# A helical minibinder against Pectinatus shikimate kinase

The surface that the binder covered on Pectinatus shikimate kinase combined glycine-rich loops, nonpolar patches on the surrounding helices, and several arginines and lysines. The binder's first helix made most of the contacts.

Target sequence: MMNIVLIGFMGTGKSSVGRLLAEKLSYAFVDTDALIEERAGLSIPQMFAKFGEKYFRQREKDIIKETCNRTHTVISTGGGVPIFEANRQILQNGRNIIVCLRANIPTILNRTKGRGDRPLLKNDLHKMQALLKQRMPFYNQADFIIDTDELSPLQIVNEIMVYLRRRKK

Starting binder: QKSLEELDTMYYIAIEYYYSEMERLNDKYDRLKELIKALKPGSPEQEELEQKAEEVEKKRDEADEAFAEDMEELKKEAKQ

A model of the two together, with the target as the first chain:
């Protein structure tokens, strides 16, 4: 079996769905952003602040290349990964099944609420909408796209499992 | 001095990191709560998981504060 690569915007469930999917498949689970942070010893914002975007994007590309050489692994990727052609070429190398988790902005905001009443600034909402619009053409290149807006993580996993069984045929 | 394009990129990264981190923390919180339900009330194991859930709540508060600080710093730098 090949790898399953999850792409999609922030807050669409890549981490929770990916972990549960890996469990159901008896696959390993990898979050590429977490692995990048572990290897650098820095958070992603710290990497940007200290070394800039080019440094982070190189680390991201190296991790994508490494993880996509694995087998029987569910790989959760950062939302910006498919924007860059070098990453897309690695993802589309014939060894990966690429699944996009898609959600509308209200769903994302609801899934990512903090504990207190720290309302989202209007500027944050506008920036999220613009970023999603910019990225959507790249997300649409996935092998399978699932709209998650009214689905639990388990329901999403079940939909992916149905797709994977049909694809094997 | 950072260009407007560089500041815009940093803003998108801060937003993406915050919302991705909140998703991960909320998932961890939910999983801890499910495990707690399966344990005997008052057991040492349940108390340990309750403490871990409280640590996740604290991390969510810290993430909110860090994001607010990042946004204020970016706004200040954009005015330069």

All structures and changes in binding were computed, and none was checked by experiment. Each mutant was made from the incumbent, the best design up to that point.

## The first helix and its supporting contacts

I15R/R31T caused a large decrease in predicted affinity. Binder Ile15 had rested against target Met10, Lys127 and Met128, while binder Arg31 sat near the like-charged target Arg19. The mutant could not be placed reliably. A positive charge between two methionines and a lysine plausibly cost more than removing the repulsion saved, though the mutations were not tested separately.

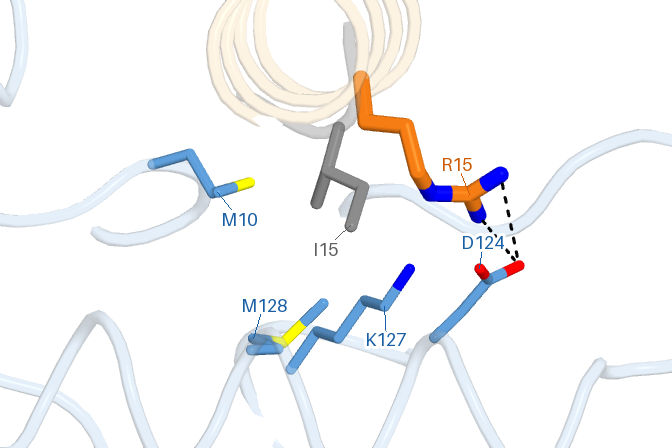
I15R beside target Met10, Asp124, Lys127 and Met128, with the old side chain gray, the new one orange and target residues blue. These views use one predicted model apiece and draw its polar contacts as dashes; only those that persist from model to model count as bonds in the text.

With I15L/D64W, predicted affinity increased, and this mutant became the incumbent. Binder Leu15 stayed against both target methionines and touched Asp124 instead of Lys127. On the second helix, Trp64 gave up the aspartate's salt bridge to target Arg118 and lay against Arg118 and Leu120. Better nonpolar packing at either site could explain the gain.

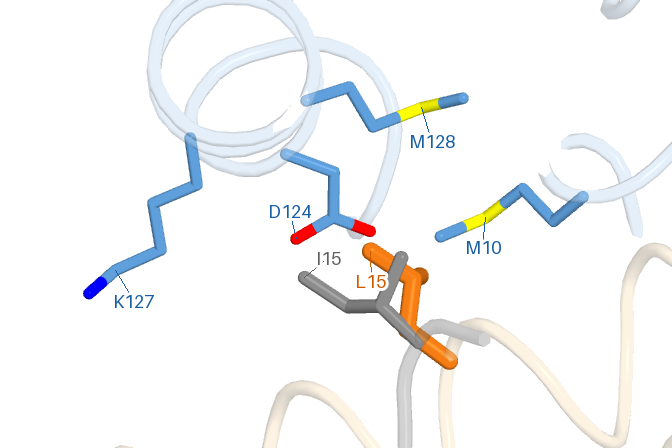
I15L among target Met10, Asp124, Lys127 and Met128.

F67L/D70M left predicted affinity about the same and was not kept. On the second helix, Leu67 grazed target Leu120, where the phenylalanine had lacked a stable partner, and Met70 met target Pro45 more fully than the aspartate had. Binder Leu15 lost target Met128, perhaps offsetting these additions.

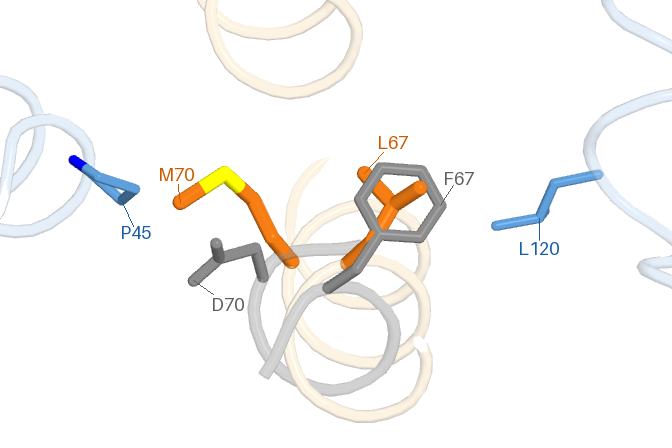
D70M and F67L with target Pro45 and Leu120.

## The glycine-rich loops and nearby methionines

For E16M/R24E, predicted affinity decreased sharply. Binder Glu16 had contacted target Met10, hydrogen-bonded to the Gly79 backbone and formed a salt bridge with Arg135. Binder Arg24 had only brushed target Ser15 and Ser16. No dependable complex emerged, but methionine cannot reproduce a carboxylate's polar bonds, making position 16 the likelier cause.

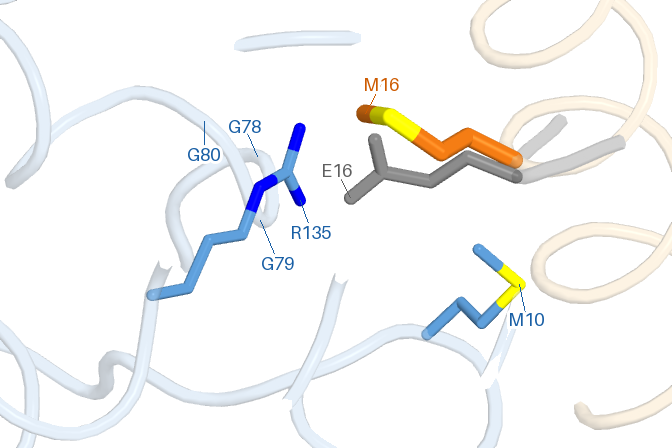
E16M, laid onto the earlier design's pose, with target Met10, Gly79 and Arg135.

K2L/F67W produced a large decrease in predicted affinity. Neither binder position, one in a loop and one on the second helix, held a stable target contact before or after, so their own contacts did not explain it. Elsewhere, binder Leu15 lost both target methionines and binder Ala14 reached target Pro45, suggesting that the first helix had shifted.

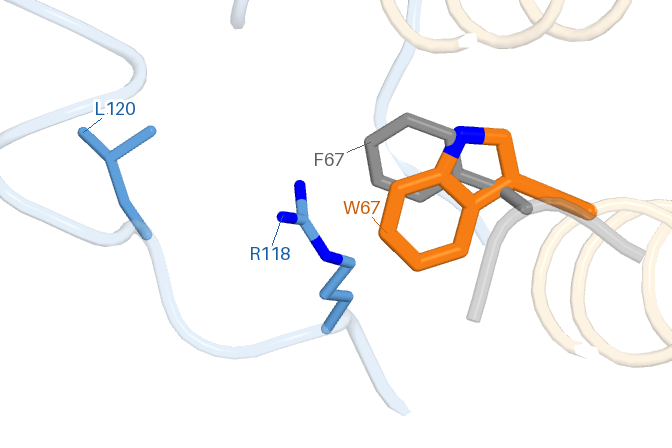
F67W near target Arg118 and Leu120.

L15T/E23Q decreased predicted affinity greatly and left the binding arrangement uncertain. Binder Glu23 had lain against target Gly11 and Gly13 and hydrogen-bonded to Ser16. Glutamine removed its charge, while threonine offered the target methionines less nonpolar surface than Leu15 had. Either change could have mattered.

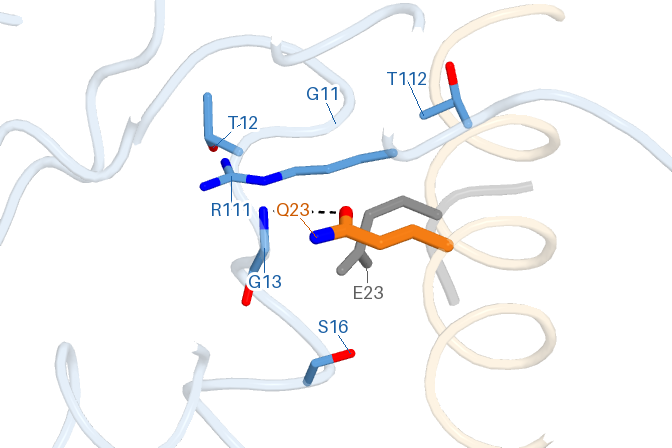
E23Q with target Gly11, Gly13, Ser16 and Arg111.

## The basic loop and the Arg135 site

R60Y increased predicted affinity and was carried forward. Arg60, on the binder's second helix, had made no lasting target contact. Tyr60 hydrogen-bonded to the backbone of target Thr112 and Gly114 and leaned on Lys113 and Gly114. As the only mutation, it earned the credit, probably because its ring and hydroxyl suited this already positive loop better than another cation.

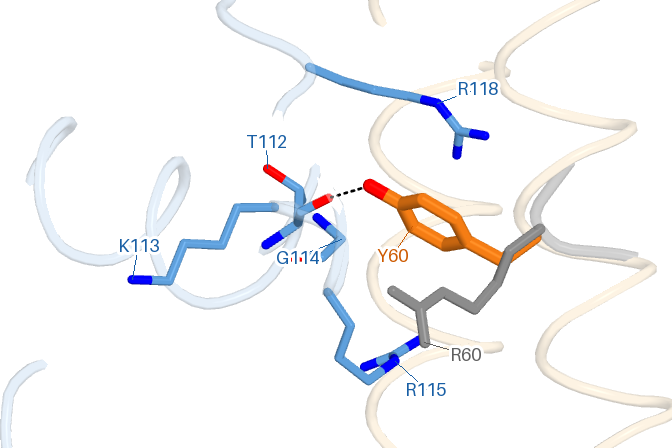
R60Y beside target Thr112, Lys113, Gly114 and Arg115.

After E16V/W64E, predicted affinity decreased steeply, and the model gave no trustworthy placement. Valine could not supply binder Glu16's bonds to target Gly79 and Arg135, and Glu64 removed the ring that had covered target Arg118. Since the starting binder had docked with an acid at position 64, the valine was the stronger suspect.

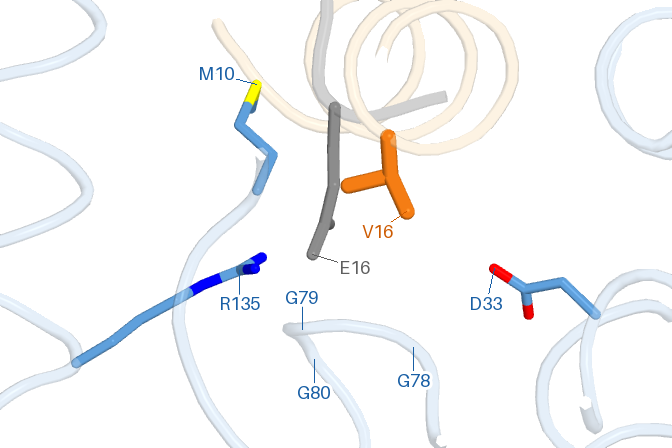
E16V with target Met10, Asp33, Gly79 and Arg135.

## The Pro45 patch and the interface margins

I13M/F67Y brought an increase in predicted affinity and became the incumbent. Binder Ile13 had touched only target Phe48, whereas the longer, flexible methionine spread across Ile44, Pro45 and Phe48. Binder Phe67 had by then just skimmed target Asp124; Tyr67 hydrogen-bonded to it and also contacted Leu121. Both changes looked useful, but their shares could not be separated.

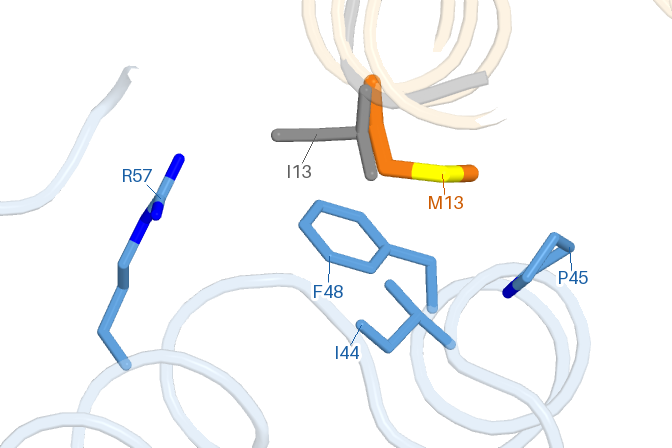
I13M against target Ile44, Pro45 and Phe48.

With E23S/Y29F, predicted affinity hardly moved, and the incumbent stayed. The short Ser23 loosened the glutamate's contacts with target Gly11 and Arg111, while Phe29 still lay against target Arg115 without the hydroxyl. Binder Tyr19 gained target Leu109 and Leu121, which may have compensated.

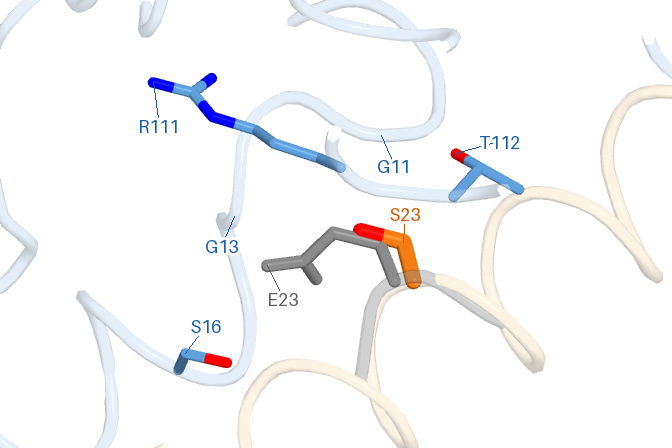
E23S near target Gly11, Arg111 and Thr112.

L7I made no appreciable difference to predicted affinity and was dropped. Neither side chain at this first-helix position engaged the target consistently, so the conservative swap presumably had little to alter.

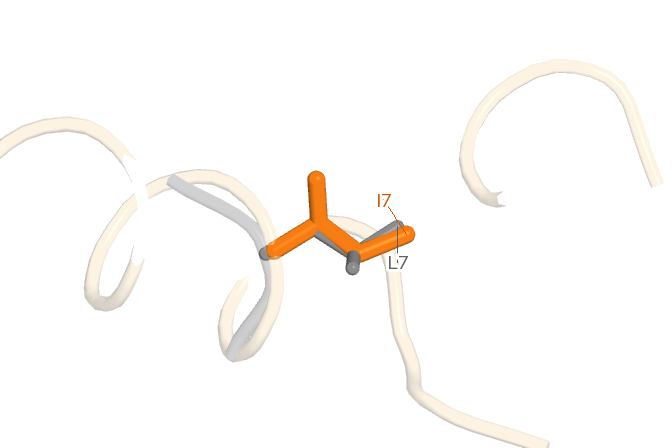
L7I, with no target residue close enough to draw.

M10A/Y17M led to a large decrease in predicted affinity. The binder's own Met10 had covered target Phe48 and Ala49, but alanine scarcely reached Phe48. Binder Met17 kept the tyrosine's contacts with target Ile44 and Pro45 but lost its hydrogen bond to Glu37. Binder Met13 and Tyr18 also came away from Pro45, so the pair appeared to loosen the whole patch.

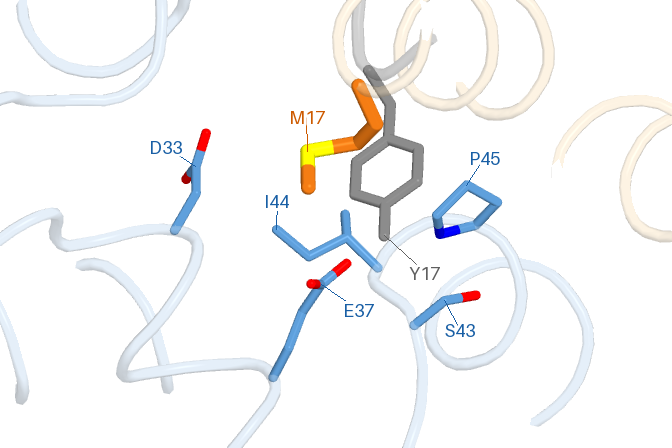
Y17M beside target Glu37, Ile44 and Pro45.

## The middle of the first helix

Under E16Q/M22Q, predicted affinity decreased heavily. Binder Gln22 touched target Thr112, as the methionine had. Binder Gln16 stayed against target Met10 and Gly79, but lost the backbone hydrogen bond and held Arg135 by a hydrogen bond in place of the salt bridge. This suggested that the charge mattered, although Gln22 may have contributed, and binder Met10 also lost target Phe48 and Ala49.

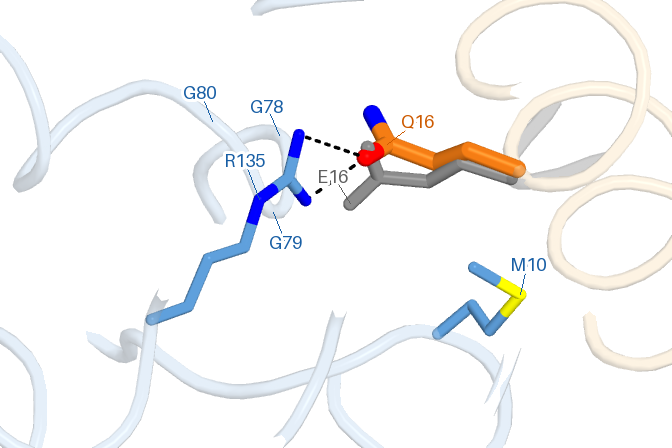
E16Q with target Met10, Gly79 and Arg135.

L15I/D27E left predicted affinity essentially unchanged and was not adopted. Binder Ile15 met the same target residues as leucine: Met10, Asp124, Lys127 and Met128. Binder Glu27 exchanged the aspartate's hydrogen bond to target Ser16 for contact with Pro153. The similarity of the two isomers hinted that Trp64 had driven the earlier I15L/D64W gain, without proving it.

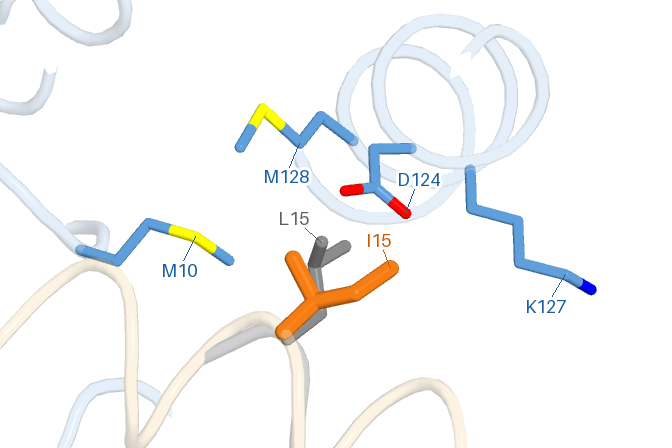
L15I among target Met10, Asp124, Lys127 and Met128.

M13Y/E16M decreased predicted affinity by a wide margin, with no credible bound structure. Methionine at binder position 16 again removed the carboxylate that had engaged target Gly79 and Arg135. A rigid tyrosine might also have fitted target Ile44, Pro45 and Phe48 less well than binder Met13.

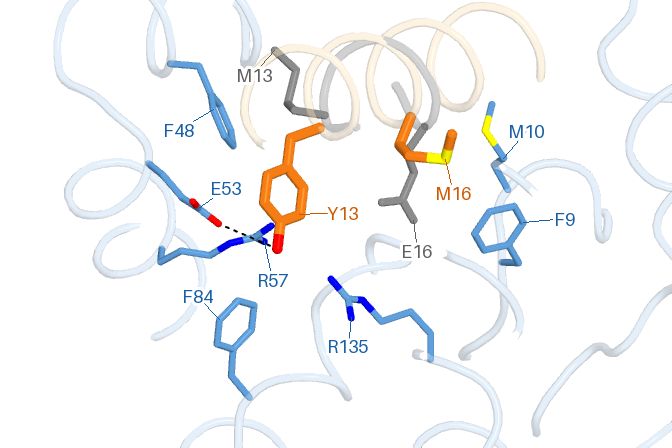
M13Y and E16M with target Met10, Phe48, Glu53 and Arg135.

## What this surface wanted from a binder

The best design carried I13M/I15L/R60Y/D64W/F67Y, and its predicted affinity was far higher than that of the start.

Final binder: QKSLEELDTMYYMALEYYYSEMERLNDKYDRLKELIKALKPGSPEQEELEQKAEEVEKKYDEAWEAYAEDMEELKKEAKQ

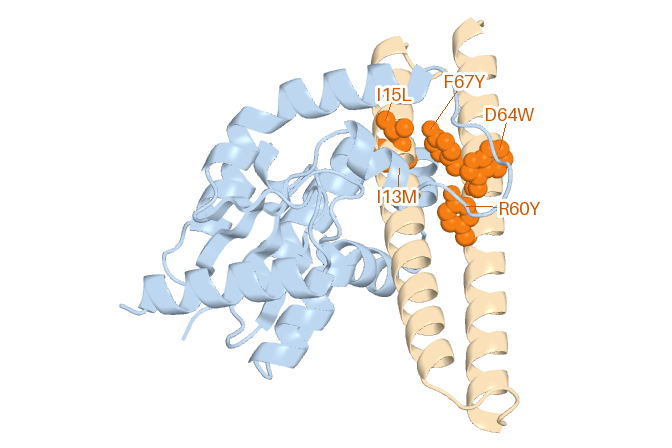
The final complex, with the target pale blue, the binder pale orange and side chains that differ from the start as orange spheres.

The predictions most consistently favored glutamate at binder position 16, linking target Arg135 and the Gly79 backbone. Every mutant that replaced it fared far worse, although each carried a second mutation. They also favored leucine or isoleucine at 15 against the target methionines, and binder Met10, Met13 and Tyr17 over the patch around target Pro45 and Phe48, with the tyrosine bonding to Glu37.

On the second helix, the predictions favored aromatic residues: most clearly Tyr60 against the backbone of the basic loop and, from paired mutations, Trp64 on target Arg118 and Tyr67 at target Asp124. Binder positions 7, 23, 27, 29 and 70 tolerated some substitutions without benefit. The changes to avoid, all judged from paired mutations, were losing the charge at 16, polar or charged residues at 15, trimming 10 and 17 together, and probably tryptophan at 67.